# Tuning a nanobody against a GIY-YIG nuclease family protein

The target, a GIY-YIG nuclease family protein: MQKAGFVYIMTTITNSVLYVGVTSTLSQRVWQHRTKYYPNCFTAKYNCVKLVYYYRFDTIAEAIAGEKRLKSRSRAFKIVLIKKRNPDWKDLWEEINE

The starting nanobody, numbered sequentially along its chain: QVQLVESGGGLVQPGGSLRLSCAASGFTLSNTVMTWVRQAPGKGPEWIATINQKSYKLYDDSTKGRFTISRDNAKNTLYLQMTSLKPEDTALYYCAKVDPSGYIRLLLRGDYRGPGTQVTVSS

In silico complex, binder last:
């Protein structure tokens, strides 16, 4: 079966630092960020442990392209994107953790 | 060879406390991400808590404030201190070494977990 890909945004509890990522295994990758499984990576160092945005693409290749486009956009653009679907900046972990 | 052996379970009254231990051999606990998981009869596995190499701790909301994960590096032993126990905490509790995939369903494979210790909370 062809696997979906996800573009996602992690942030700090105070919503101060944004991290854009891409994965085919959203729940697993977000869990790794939340637990700081890789303690020396960006999200662990800057405490980006809250998931605030994700978008599903039909394929991982499309998700990779989407991640590149999103990374090239301004912080202001990313904030607008987040607020459109998550205006209260809630942690979306419980939503994806099945 | 990696081996994990849990202990400290038993029968306890609601409101009671227990301390679970997980003795590790074949690897250094403080160099890995360790986790506690429980499984009640007829339910899927439930993640409880994680401690990383730098002692960063994360807890599931259902047990937050009641359960504390810790480790003793000198004894190569992981702990779960449980307080204010409820009947819904009744389960088989096991510790697991989290592999690089970090996926919780993989933690049920015997290569990376112990046999578990039973906790029964009953009046």
């Amino acid at each position: 079966m062809q696997k979906a890909g996800f573009v996602y945004i992690m942030t700090t509890i105070t919503n101060s630092v944004l991290y854009v990522g891409v994965t085919s295994t959203l729940s697993q990758r977000v869990w790794q960020h939340r637990t700081k499984y890789y303690p020396n990576c960006f999200t662990a160092k800057y405490n980006c442990v809250k998931l605030v945005y994700y978008y599903r693409f039909d394929t991982i290749a499309e998700a990779i392209a989407g991640e590149k486009r999103l990374k090239s956009r301004s912080r202001a653009f990313k904030i607008v994107l987040i607020k459109k679907r998550n205006p209260d900046w809630k942690d979306l972990w419980e939503e994806i953790n099945e | 060879q990696v081996q994990l052996v849990e202990s400290g379970g038993g029968l306890v009254q609601p409101g009671g406390s227990l301390r679970l231990s997980c003795a590790a051999s074949g690897f250094t606990l403080s160099n890995t991400v360790m986790t506690w998981v429980r499984q009640a009869p007829g339910k899927g596995p439930e993640w409880i808590a994680t401690i990383n190499q730098k002692s960063y701790k994360l807890y599931d909301d259902s047990t937050k404030g009641r359960f504390t994960i810790s480790r003793d590096n000198a004894k190569n032993t992981l702990y779960l201190q449980m307080t204010s126990l409820k009947p819904e905490d009744t389960a088989l509790y096991y510790c697991a070494k989290v592999d690089p995939s970090g996926y919780i369903r993989l933690l049920l494979r015997g290569d990376y977990r112990g046999p578990g210790t039973q906790v029964t909370v009953s009046s």

Every structure and outcome here was computed, and none was measured in an assay.

## CDR2 and target residues 34 to 39

Introducing Q53H+L58W into the binder sharply lowered its predicted affinity relative to the starting design, the first incumbent. In the binder's CDR2, Q53 had rested against target P39, in a loop, and L58 against target R34, in a helix. The variant could not be placed reliably, so there were no new contacts to read. Both changes put rigid rings at existing contacts, which suggested crowding, but their effects could not be separated.

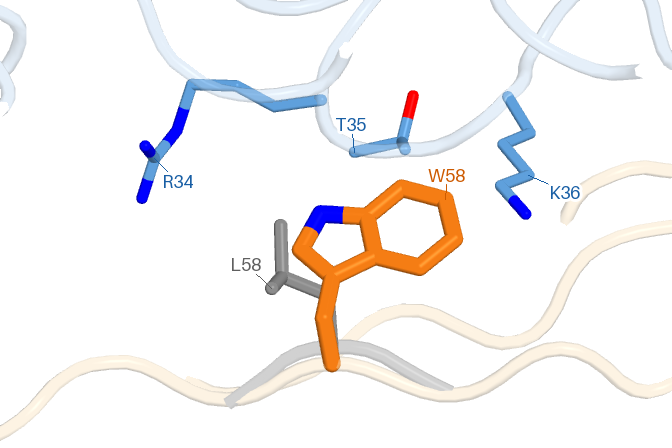
L58W laid onto the earlier design's pose near target R34, T35 and K36, with the old side chain gray, the new one orange and target residues blue. Each close-up shows one of several predicted models, with close polar atoms joined by dashes; only those that persist from model to model count as bonds in the text.

Under the Y56Q change, the modelled interaction was strongly disfavored. Binder Y56 had lain against target T35 and K36, where the helix gives way to the loop, and with glutamine no dependable pose emerged. A tyrosine ring offers a broad face to a threonine methyl and the hydrocarbon stem of a lysine, and a flexible amide was probably a poor substitute.

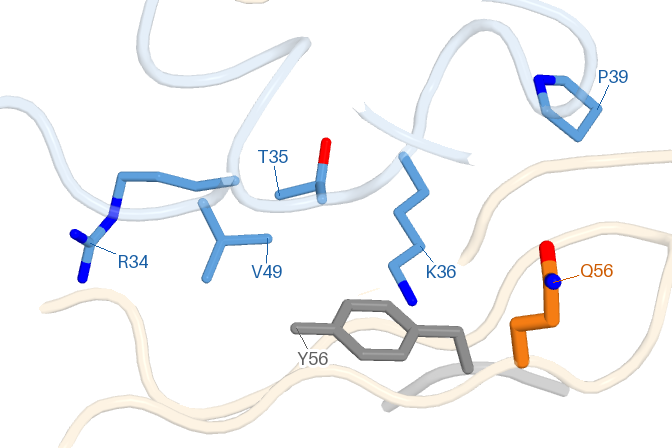
Y56Q beside target R34, T35, K36, P39 and V49.

## CDR3 and its neighboring loops

Next came R105W, and predicted binding worsened. Binder R105, in CDR3, had only grazed target E98, yet the tryptophan design had no well-defined position on the target. Opposite charges attract without close packing, so removing the positive charge may have cost more than that light contact suggested.

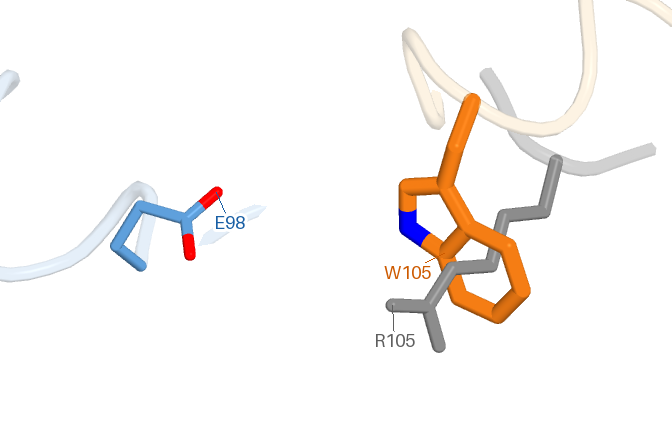
R105W next to target E98.

For the binder carrying V33F+Y103L, the computed association was far less favorable than the incumbent's. Binder V33, in CDR1, had sat against target Y37, and binder Y103, in CDR3, against target Q28. One change added a ring and the other removed one. The resulting complex was too uncertain to show whether added bulk, lost surface or both were responsible.

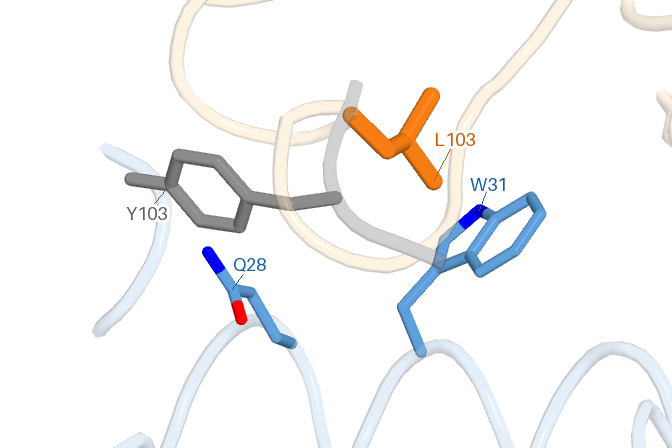
Y103L with target Q28 and W31.

After N52D+D99M, the binder was expected to bind more loosely. Binder N52 had leaned on target K36 and hydrogen-bonded to its backbone, while the backbone of binder D99 had bonded to target Y37. The variant's pose was unresolved. Aspartate lacks the hydrogen-bond donor of asparagine, a plausible source of trouble, although the methionine could also have contributed.

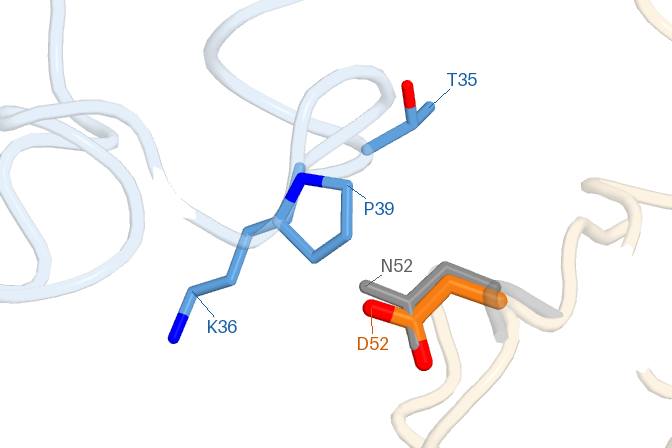
N52D laid onto the earlier design's pose, near target T35, K36 and P39.

Consider K57T+I104P. Predicted affinity rose, and this design became the incumbent. Binder position 57, in CDR2, made no consistent contact as either lysine or threonine. In CDR3, I104 had made none either, but P104 settled against target W31 and W93. Binder P100 also gained packing against target Y37, while two backbone hydrogen bonds disappeared, from binder D99 to target Y37 and from binder S101 to target Q32. Proline sits well on aromatic rings and restricts a loop's backbone, which offered an explanation, though this paired design could not assign the credit.

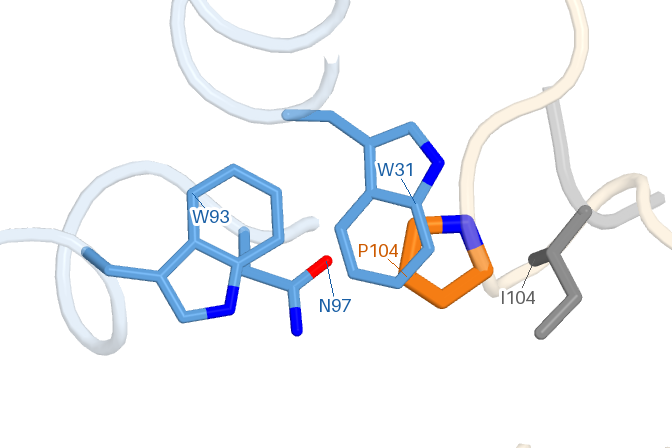
I104P with target W31, W93 and N97, the old binder laid onto the new pose.

## The CDR2 face along the target's helix and loop

Introducing Y56Q into this new incumbent greatly lowered its predicted affinity. Binder Y56 had still covered target T35 and K36, and glutamine again left the docking uncertain. The added CDR3 contacts apparently could not make up for the missing ring.

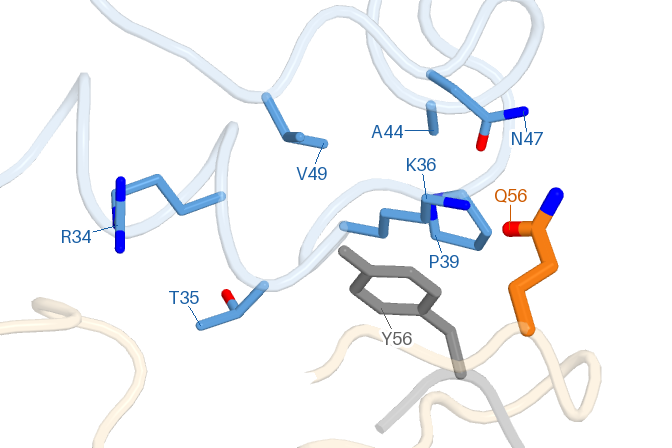
Y56Q among target R34, T35, K36, P39, A44, N47 and V49.

With L58A, the computed interaction was heavily disfavored. In the incumbent, binder L58 had reached both R34 and T35 on the target helix, whereas the alanine design found no convincing placement. A lone methyl group was probably too short to cover the nonpolar parts of those side chains. The earlier design containing tryptophan here had also lost, hinting at a preference for medium size, but it had carried a second change.

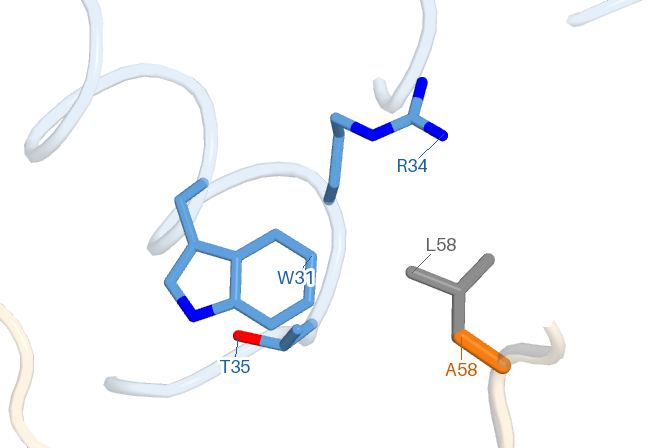
L58A laid onto the earlier design's pose, beside target W31, R34 and T35.

The next design was T50Q+Y56K, and modelled binding worsened. Binder T50 had touched target T35, and binder Y56 both T35 and K36. The variant docked differently, with its Q50 hydrogen-bonded to target W93 and its K56 forming salt bridges to target E94 and E98. Those were chemically sensible pairings, but they belonged to another pose and seemingly did not repay the packing given up around target T35.

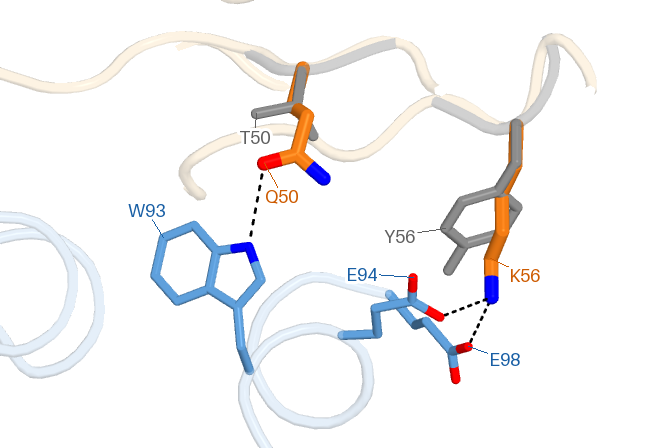
T50Q+Y56K with target W93, E94 and E98, the old binder laid onto the new pose.

For the binder carrying K54G, predicted association fell far below the incumbent's. Binder K54 had run along target P39 and hydrogen-bonded to N40, and glycine kept no lasting contact. A new hydrogen bond from binder Y103 to target N97 did not compensate. Lysine probably suited this loop because its stem could pack while its amine bonded, and glycine may also have loosened CDR2.

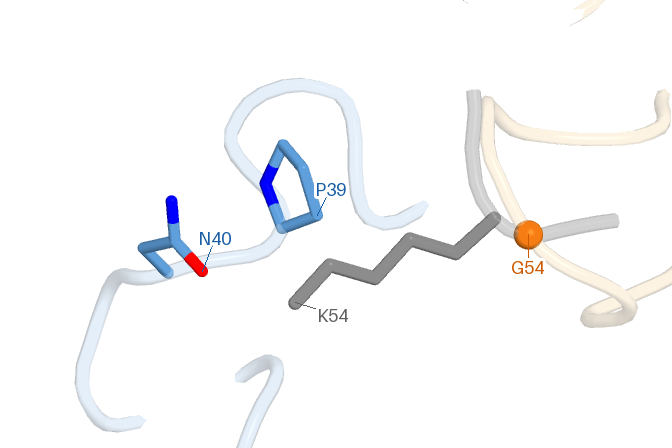
K54G beside target P39 and N40.

## CDR3 at the target's tryptophans

After P104I, the binder was predicted to hold the target more loosely. The restored isoleucine touched target W31 but not W93, where proline had met both, and the backbone hydrogen bond from binder V98 to target Y37 was lost. Because T57 stayed in the binder, this reversion isolated position 104 and showed that the proline contributed in its own right.

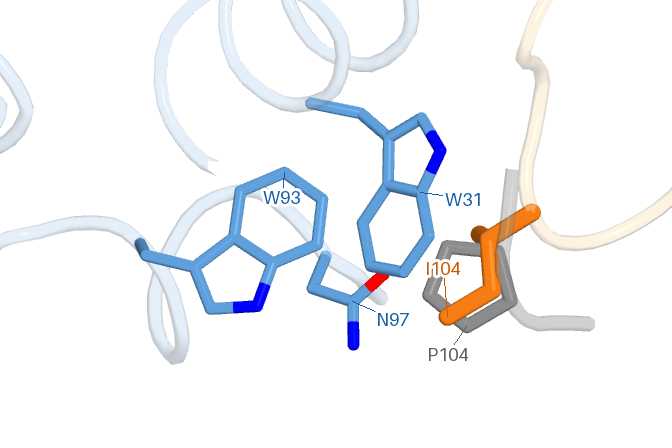
P104I near target W31, W93 and N97.

## CDR2 around target K36 and P39

Consider Y56A. Relative to the incumbent, expected affinity was much lower. The binder lost the ring that had covered target T35 and K36, and no trustworthy complex remained. With a small nonpolar residue faring poorly just as a polar amide had, the likeliest reading was that this site needed the breadth of tyrosine.

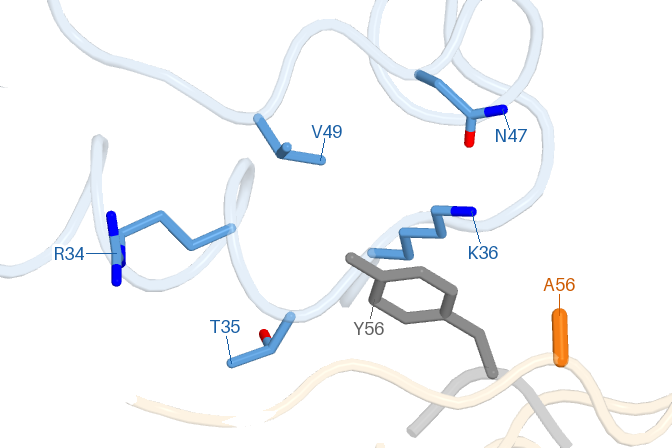
Y56A with target R34, T35, K36, N47 and V49.

Introducing Q53Y cut the binder's predicted affinity steeply. In the incumbent, Q53 had hydrogen-bonded to the backbone of target Y37 as well as resting on P39. The tyrosine variant could not be positioned with any certainty. A slim amide can approach a loop backbone where a ring may not fit, an inference that also agreed with the paired design containing histidine here.

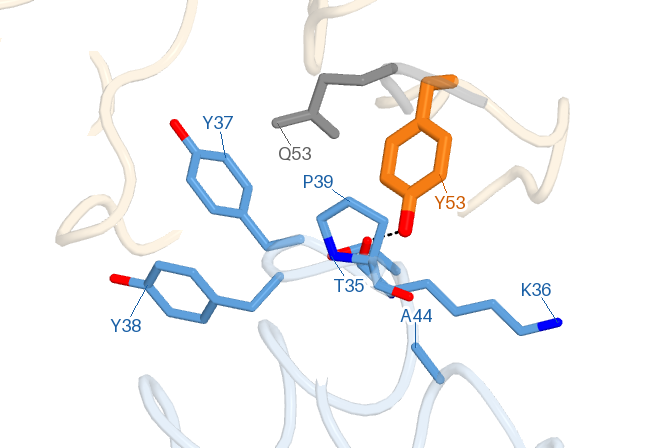
Q53Y beside target residues T35 through P39 and A44.

## The surface around target W31, T35 and Y37

Under the V98M change, the modelled interaction was favored, and methionine joined T57 and P104 in the incumbent. Binder V98, in CDR3, had been in contact only with target Y37, through packing and a backbone hydrogen bond. M98 lay against target W31, T35 and Y37 together, and binder L58 picked up W31 as well. The longer, unbranched side chain probably filled nonpolar space between helix and loop that valine had left open.

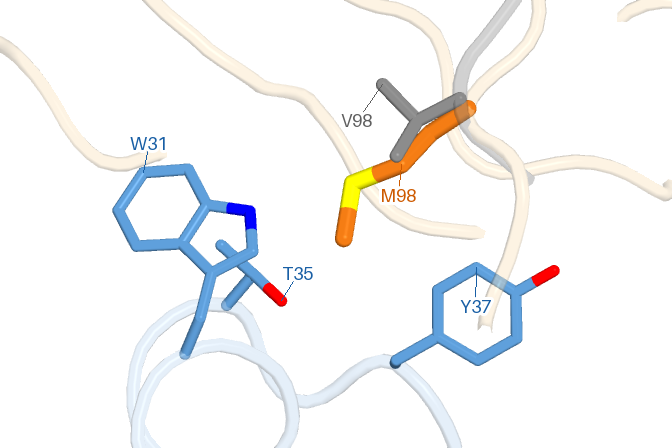
V98M with target W31, T35 and Y37.

Then came T50H, and computed binding worsened severely. Binder T50, in CDR2, had packed against target T35, and histidine left the complex poorly defined. Glutamine at this position had been part of the design that changed pose, so both results were compatible with there being room for only a small side chain.

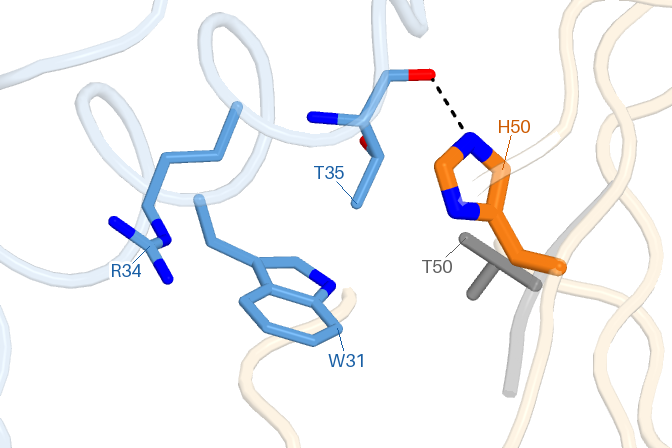
T50H near target W31, R34 and T35.

For the binder carrying D99E, predicted association was strongly favored over the incumbent, and the change was kept. This CDR3 residue only brushed target Y37, whether as aspartate or glutamate. The change preserved the charge and added a single methylene, and the contacts did not explain so large a gain.

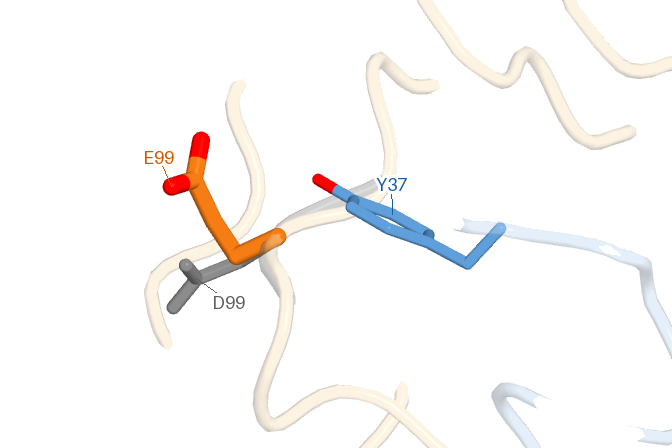
D99E next to target Y37.

After P104L, the binder was expected to bind far more loosely. Proline had engaged target W31 and W93, but leucine held no stable contact. The neighboring binder Y103 also lost its packing on target W93 and its hydrogen bond to the backbone of target E98, while binder S101 gained a backbone hydrogen bond to target Q28. Since isoleucine and leucine both fell short, hydrophobicity alone seemed insufficient, and proline probably helped shape this stretch of CDR3.

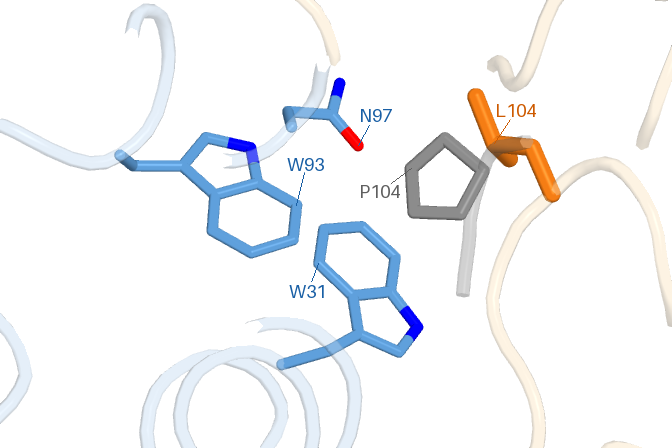
P104L with target W31, W93 and N97.

## The whole interface

The best design carried K57T+V98M+D99E+I104P and was predicted to bind far better than the start: QVQLVESGGGLVQPGGSLRLSCAASGFTLSNTVMTWVRQAPGKGPEWIATINQKSYTLYDDSTKGRFTISRDNAKNTLYLQMTSLKPEDTALYYCAKMEPSGYPRLLLRGDYRGPGTQVTVSS

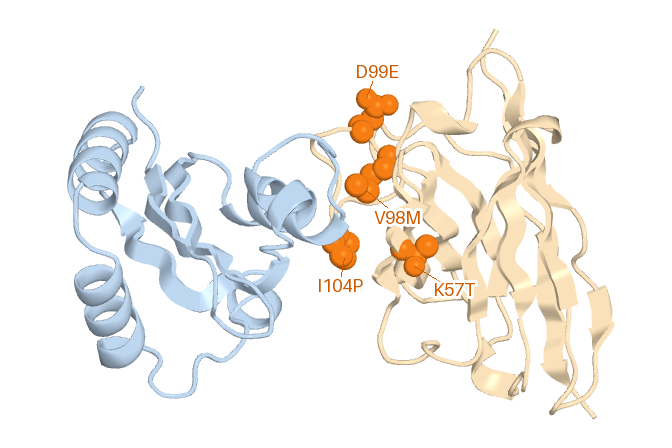
The final complex, with the target pale blue, the binder pale orange and the side chains that differ from the start as orange spheres.

In this confidently modelled complex, the binder held two adjoining patches. The first centered on target W31 and W93, where the predictions favored rings and nonpolar surface. Binder Y103 and P104 met both tryptophans, and binder L58, M98 and framework W47 also gathered around W31. Proline was preferred at binder position 104, and methionine at 98, where it spanned target W31, T35 and Y37. Glutamate was favored over aspartate at binder position 99 for no evident reason, and arginine over tryptophan at 105, beside target E98. Binder T57 was carried along without evidence of a benefit of its own.

The second patch ran from target R34 to N40, and there the predictions favored the binder's original CDR2 contacts: a small residue at 50, amides able to bond to the target backbone at 52 and 53, lysine at 54, tyrosine at 56 and leucine at 58. The case for N52 rested only on its contacts and a paired change. The predictions argued against putting rings at binder positions 50 or 53, trimming the side chains at 54, 56 or 58, and exchanging P104 for a branched aliphatic residue.